The target was a DUF6894 domain-containing protein from Sphingomonas, with the sequence: MLRYFFYIRDGQTFVDLQGTELADIHAAKREAVQFAGHLLSDQPDTAWDGTKWVLRVTDANDLTLFSLTFFATDGAVNCH

The starting antibody Fv, numbered sequentially along each chain, was: VH: EVQLVESGGGLIQPGGSLRLSCSASEFRISTNTMTWVRQAPGKGLEWVSIIYLGGSINYADSVKGRFSISRDDSRNTLYLQMNSLRAEDTAVYYCARLAYLIETEDVVIFDEIWGQGTMVTVSS VL: QSALTQPPSASGSPGQSVTISCTGTRSDFGDLEYVSWYQQHPGKAPKLIISEREYRASGVPARFSGSKSGNRASLTVSGLQTEDEADYYCSSYDSSSGLRVFGTGTKVTVL

Backbone model:
Amino acid sequence: MLRYFFYIRDGQTFVDLQGTELADIHAAKREAVQFAGHLLSDQPDTAWDGTKWVLRVTDANDLTLFSLTFFATDGAVNCH
Amino acid sequence: EVQLVESGGGLIQPGGSLRLSCSASEFRISTNTMTWVRQAPGKGLEWVSIIYLGGSINYADSVKGRFSISRDDSRNTLYLQMNSLRAEDTAVYYCARLAYLIETEDVVIFDEIWGQGTMVTVSS
Amino acid sequence: QSALTQPPSASGSPGQSVTISCTGTRSDFGDLEYVSWYQQHPGKAPKLIISEREYRASGVPARFSGSKSGNRASLTVSGLQTEDEADYYCSSYDSSSGLRVFGTGTKVTVL
Repeated sequence: MLRYFFYIRDGQTFVDLQGTELADIHAAKREAVQFAGHLLSDQPDTAWDGTKWVLRVTDANDLTLFSLTFFATDGAVNCH
Repeated sequence: EVQLVESGGGLIQPGGSLRLSCSASEFRISTNTMTWVRQAPGKGLEWVSIIYLGGSINYADSVKGRFSISRDDSRNTLYLQMNSLRAEDTAVYYCARLAYLIETEDVVIFDEIWGQGTMVTVSS
Repeated sequence: QSALTQPPSASGSPGQSVTISCTGTRSDFGDLEYVSWYQQHPGKAPKLIISEREYRASGVPARFSGSKSGNRASLTVSGLQTEDEADYYCSSYDSSSGLRVFGTGTKVTVL
């Protein structure tokens, strides 16, 4: 079991004080995707406010192990 | 206000089952680390179970295989299903949301929040 | 056996200081990680007051302070006041089990 910390940057930074005990990095990646899914489900308008979201996952020593980046992009608009 | 309210405690015979509920107000349980802690009468605190930000779960060894933590995002409610209850499970059960920070130019603290607790008595 | 041991009681007069220790007592218990301190008044839920990760709960005065070295942590309550009379618990991760644990608890009496 290792402890992983989850940080979300979207103009301000959510700081995970608690961490999560998980078996390995594959479990941490699944946890990150699930957490991101809950956030997007709870705040569906947030993706469209122009802010890039970065979910950064670290070990206990603040070493970044991986990141997820979320953003939404409008398609090309043909204005008349 | 931000608060947690537990319910579902009561008197039960050994071997019985109870489900505790913890309703959250003014925050989402689906995106917070939530936990159950118990305290036997006149005794100290014991971590029972935790559900993390992405839904991963840990249990104390004393309850593994008998207790199950879950959350219902649509009802914004945390549950503790307690099966095969024993006399040593007699305690006040608290739910809690663990603390986190939001960093901007300043640090904003979102305090750890506890409910008032619900009493479970396991007795013949 | 509890992984974290605290003295059962501590006392002081108003205005004095009280220090509560929290010690990892198992031989395989390493340095304490993510130490937190909880205050519990009679009949009330516990309240997190200080955590190692730069955290002080809202409304907790600076006269509450924590320190940690190796397998031992301490909570010091200076300028003791009657409302500080409560039970105090430390909590830490036990890295060998992967679980969070509470200390045995300390009853603080204000004389």

All structures and effects on binding were inferred from computational predictions rather than measured.

The first variant carried heavy-chain T31Y, at a CDR-H1 threonine that lay against target H38 and L39. The model suggested lower affinity than for the starting design, which remained the template. The tyrosine kept L39 but left H38 to hydrogen-bond with target D42, and heavy-chain R28 lost its salt bridge to D42. New hydrogen bonds to target E21 elsewhere apparently did not compensate.

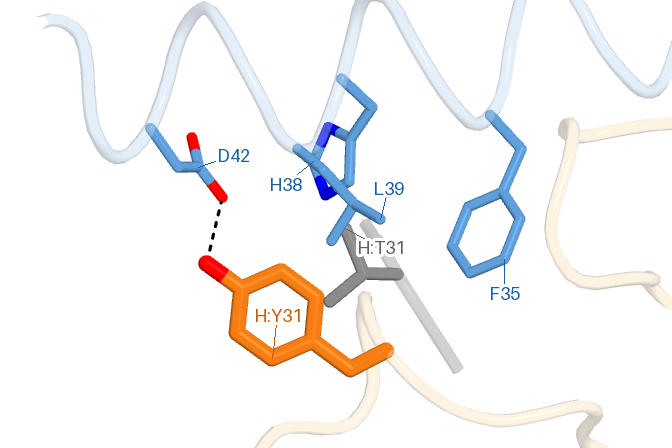
Heavy-chain T31Y, with the old side chain in gray, the new in orange, and target F35, H38, L39 and D42 in blue. Here and below, any dashes link polar atoms that lie close in one sampled model; the text follows the consensus of the predictions, so the two can differ.

Heavy-chain S30R replaced a serine that touched target H38 and hydrogen-bonded to D42. Predicted affinity was higher, and this variant became the template. The arginine kept the H38 contact and formed a salt bridge with D42. That charge pairing may have helped here, although heavy-chain R28 and R71 lost their links to D42 and H38, respectively.

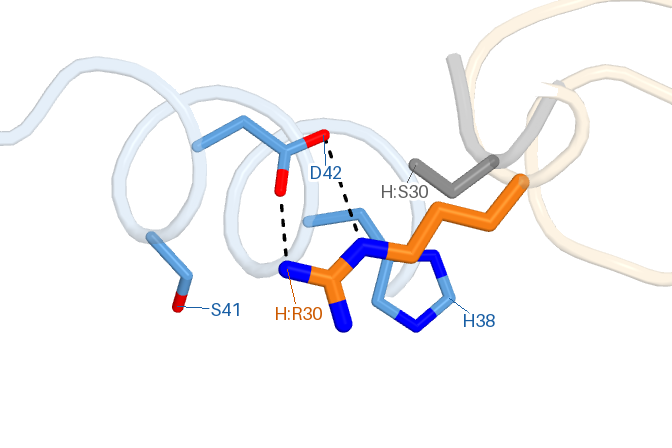
Heavy-chain S30R beside target H38, S41 and D42.

Heavy-chain A99Y enlarged a CDR-H3 alanine that only grazed target L17 and Q18. This sequence was predicted to bind far more loosely. It could not be placed reliably on the target, so a lack of room for the ring was only a conjecture.

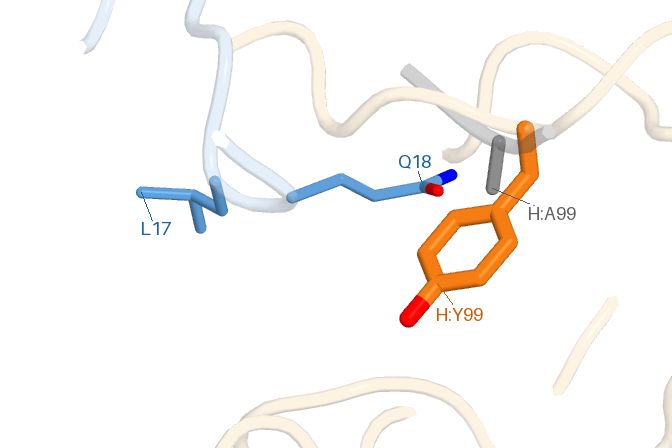
Heavy-chain A99Y beside target L17 and Q18.

Heavy-chain R30H replaced the arginine that contacted target H38 and paired with D42. In the modelled complex, it appeared to be a weaker binder. Histidine touched both residues but offered D42 a hydrogen bond in place of the salt bridge, and its rigid ring may have fitted less well.

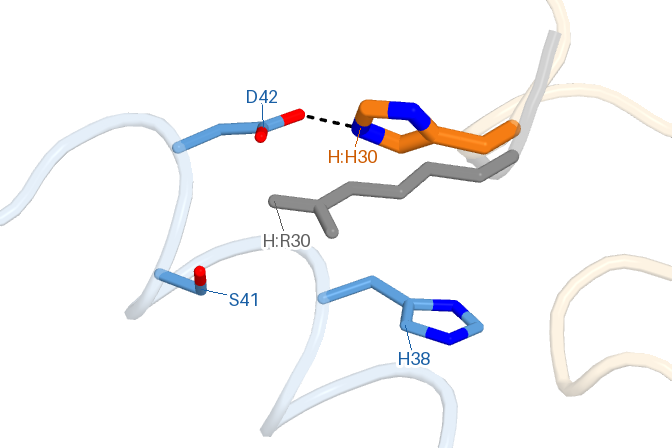
Heavy-chain R30H beside target H38, S41 and D42.

Heavy-chain L98I altered a CDR-H3 leucine resting against target Q18. The change was predicted to weaken binding. Isoleucine still touched Q18, so the contacts did not explain the loss.

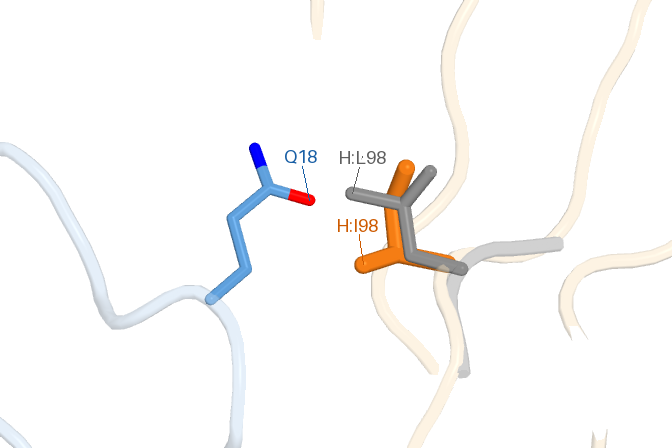
Heavy-chain L98I beside target Q18.

Heavy-chain S56D changed a CDR-H2 serine that hydrogen-bonded to target E31 through both backbone and side chain. The computed consequence was much weaker binding. Aspartate touched target L22 but kept only the backbone bond, and light-chain Y34 and R100 lost contacts with target R3 and Q18, respectively. Replacing a hydroxyl donor with a negative charge beside a glutamate was probably the main cost.

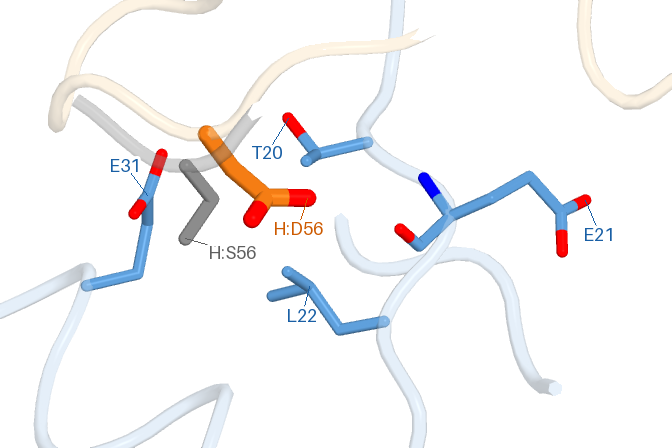
Heavy-chain S56D beside target T20, E21, L22 and E31.

Heavy-chain T104H replaced a CDR-H3 threonine that touched target Q12. The model suggested that affinity fell. Histidine also touched Q12, leaving no evident cause.

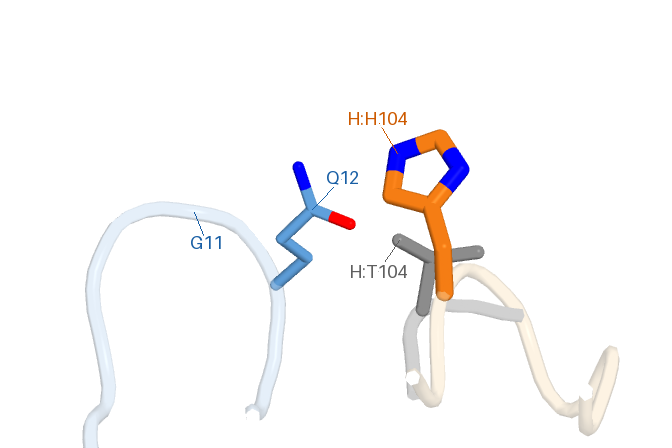
Heavy-chain T104H beside target G11 and Q12.

Heavy-chain L53T shortened a CDR-H2 leucine nestled against target F6, F14 and F35. Predicted affinity was far below the template's. Of those three rings, threonine reached only F35, and heavy-chain L98 lost target Q18. Backbone hydrogen bonds to target E31 and H38, and a restored salt bridge from heavy-chain R28 to target D42, seemingly could not replace the hydrophobic packing.

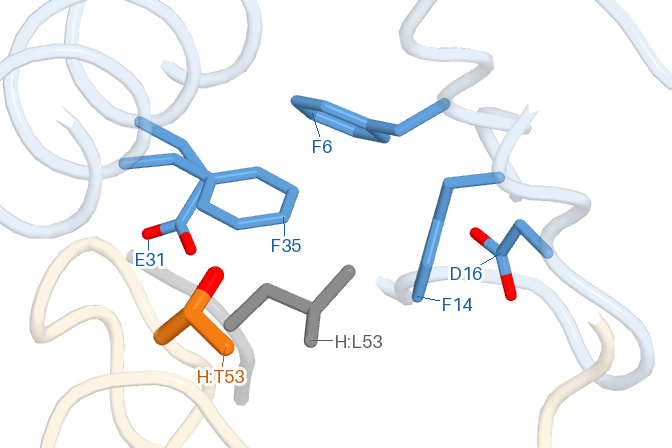
Heavy-chain L53T beside target F6, F14, E31 and F35.

Heavy-chain Y52I removed a CDR-H2 ring that lay against target T20 and E21. This sequence was expected to bind much more loosely. No dependable binding geometry emerged, though a branched aliphatic side chain may have been a poor substitute for a flat ring.

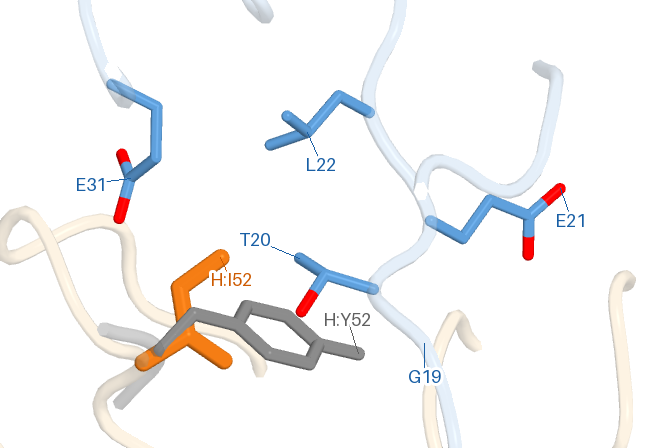
Heavy-chain Y52I beside target G19, T20, E21 and E31.

Heavy-chain Y52H exchanged the same tyrosine, on target T20 and E21, for histidine. The modelled variant appeared to be a stronger binder and became the template, retaining S30R. Histidine touched only T20, so added contacts did not explain the gain. A smaller ring may simply have fitted better.

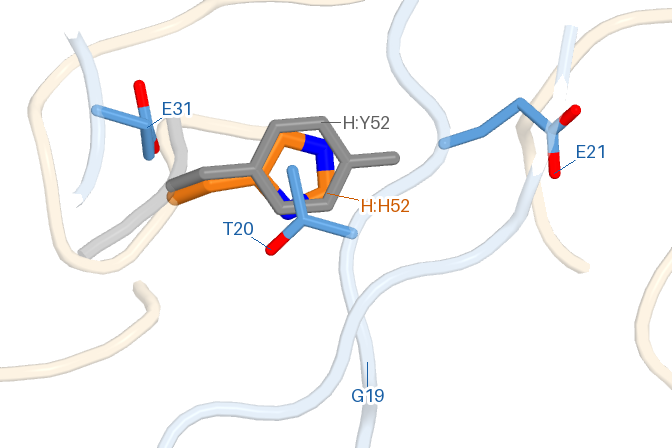
Heavy-chain Y52H beside target G19, T20, E21 and E31.

Light-chain Y34W enlarged a CDR-L1 aromatic residue that contacted target R3 and F5. It was predicted to leave binding about the same and was not kept. Tryptophan made the same contacts, suggesting that either ring sufficed.

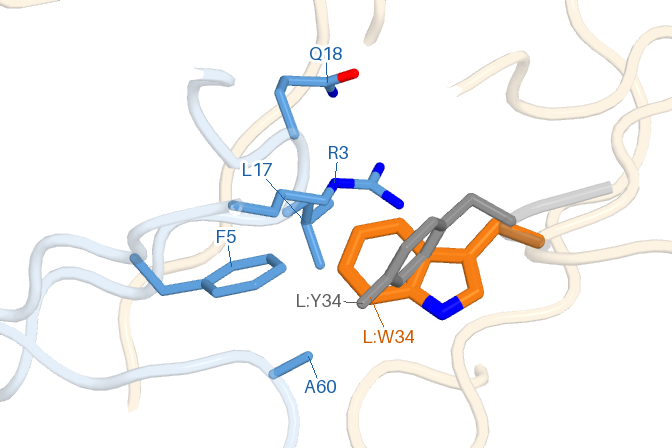
Light-chain Y34W beside target R3, F5, L17 and Q18.

Heavy-chain T31Y was tried again in the updated template, where the threonine still touched target H38 and L39. The computed result was greatly weakened binding. Tyrosine again kept L39 and traded H38 for a hydrogen bond to target D42, which suggested that a small side chain suited this helix surface better.

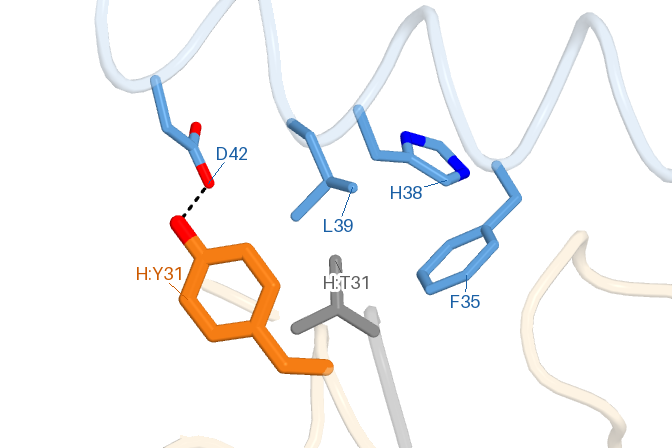
Heavy-chain T31Y beside target F35, H38, L39 and D42.

Heavy-chain Y100V replaced a CDR-H3 tyrosine lying against target F14. The model indicated reduced affinity. Valine scarcely reached F14, so lost aromatic packing was the likely cause. Heavy-chain A99 also lost a backbone hydrogen bond to target Q18, and light-chain Y93 its packing against target E21, while light-chain Y34 gained target L17.

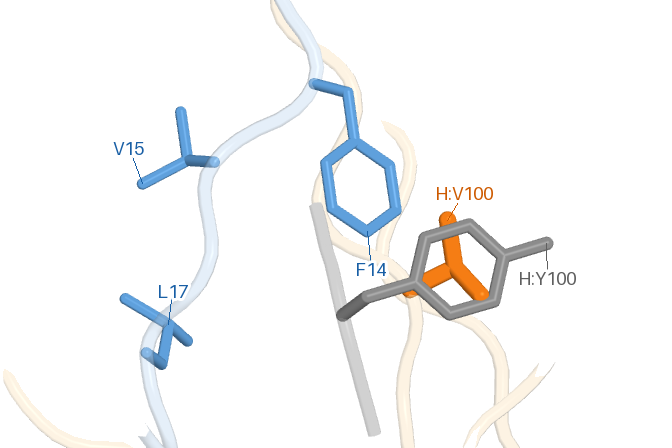
Heavy-chain Y100V beside target F14, V15 and L17.

Heavy-chain R30S reverted the arginine that touched target H38 and paired with D42. Predicted affinity was similar, and the template kept arginine. Serine hydrogen-bonded to D42 and, through its backbone, to H38, while heavy-chain R28 and R71 regained contact with those residues. This network may have offset the lost salt bridge, and arginine's earlier advantage seemed to depend on the surrounding sequence.

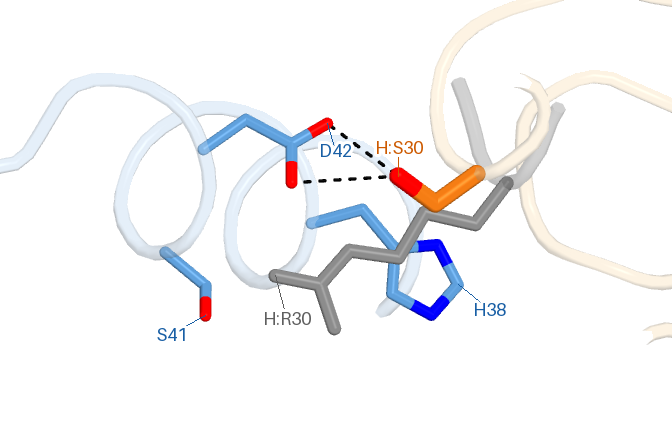
Heavy-chain R30S beside target H38, S41 and D42.

Heavy-chain T33Y enlarged a CDR-H1 threonine that only brushed target Q18. This sequence was predicted to bind more tightly and became the template. The tyrosine lay against target D16, Q18 and G19 and hydrogen-bonded to D16, T20 and the G19 backbone, while heavy-chain T31 gained contact with target F35. The ring probably filled unused space and brought its hydroxyl within reach of polar partners.

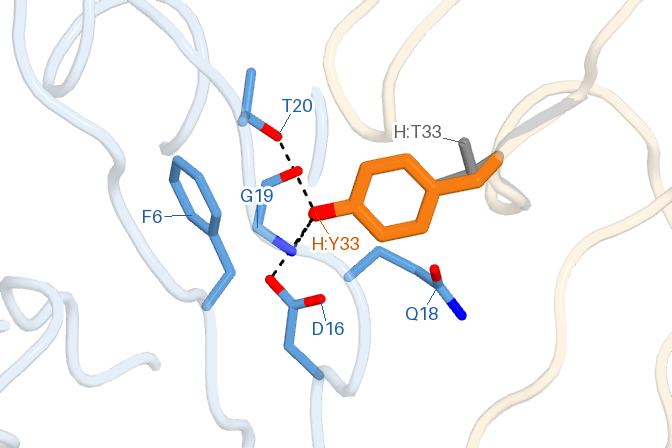
Heavy-chain T33Y beside target D16, Q18, G19 and T20.

Heavy-chain E103H changed a CDR-H3 glutamate that touched target V15 and shared a backbone hydrogen bond with T13. The modelled variant seemed about equal as a binder and was not kept. Histidine retained V15, but the backbone bond moved to target G11. Heavy-chain I102 shifted from target F14 to T13, and heavy-chain T104 lost target Q12. Backbone pairing may have mattered more here than side-chain identity.

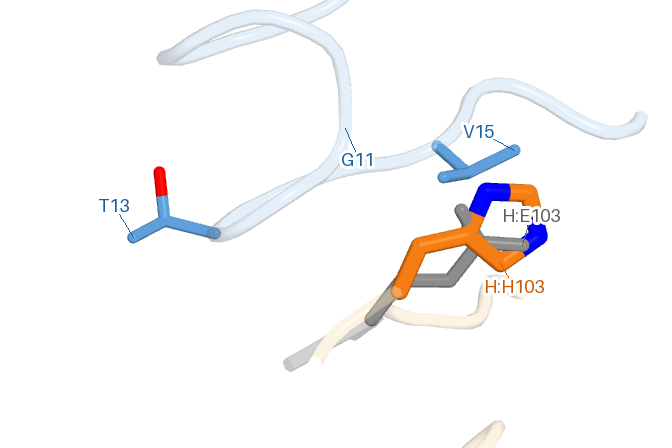
Heavy-chain E103H beside target G11, T13 and V15.

The best design carried heavy-chain S30R/T33Y/Y52H. It had a confidently modelled interface and was predicted to bind far better than the starting antibody. Its sequence was: VH: EVQLVESGGGLIQPGGSLRLSCSASEFRIRTNYMTWVRQAPGKGLEWVSIIHLGGSINYADSVKGRFSISRDDSRNTLYLQMNSLRAEDTAVYYCARLAYLIETEDVVIFDEIWGQGTMVTVSS VL: QSALTQPPSASGSPGQSVTISCTGTRSDFGDLEYVSWYQQHPGKAPKLIISEREYRASGVPARFSGSKSGNRASLTVSGLQTEDEADYYCSSYDSSSGLRVFGTGTKVTVL

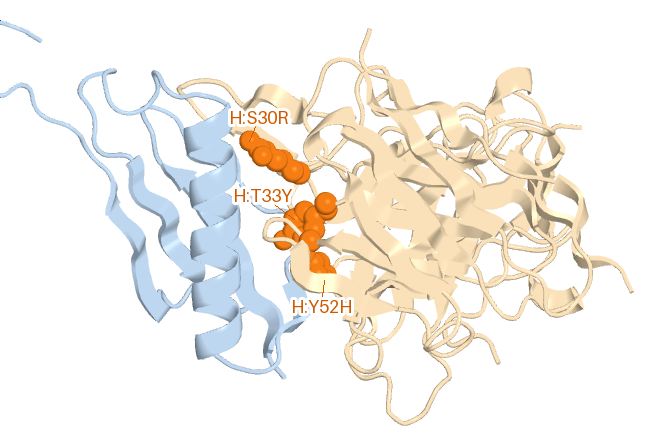
The final complex, with the target in pale blue, the binder in pale orange and the side chains changed by heavy-chain S30R/T33Y/Y52H as orange spheres.

Overall, the predictions favored an interface carried mainly by the heavy chain. The target's phenylalanines were best met by hydrophobic side chains with enough reach: heavy-chain L53 against F6, F14 and F35, and heavy-chain Y100 against F14. The target segment from D16 to T20 favored tyrosine at heavy-chain 33, a compact ring at 52 and leucine at 98. Along the target helix, E31 favored a small hydrogen-bond donor at heavy-chain 56, H38 and L39 a small residue at heavy-chain 31, and D42 arginine at heavy-chain 30, although serine did about as well once heavy-chain H52 was present. Light-chain 34 tolerated tryptophan, and heavy-chain 103 histidine. In the heavy chain, the predictions argued against tyrosine at 31 or 99, a negative charge at 56, histidine at 30 or 104, and the beta-branched replacements tried at 52, 53, 98 and 100.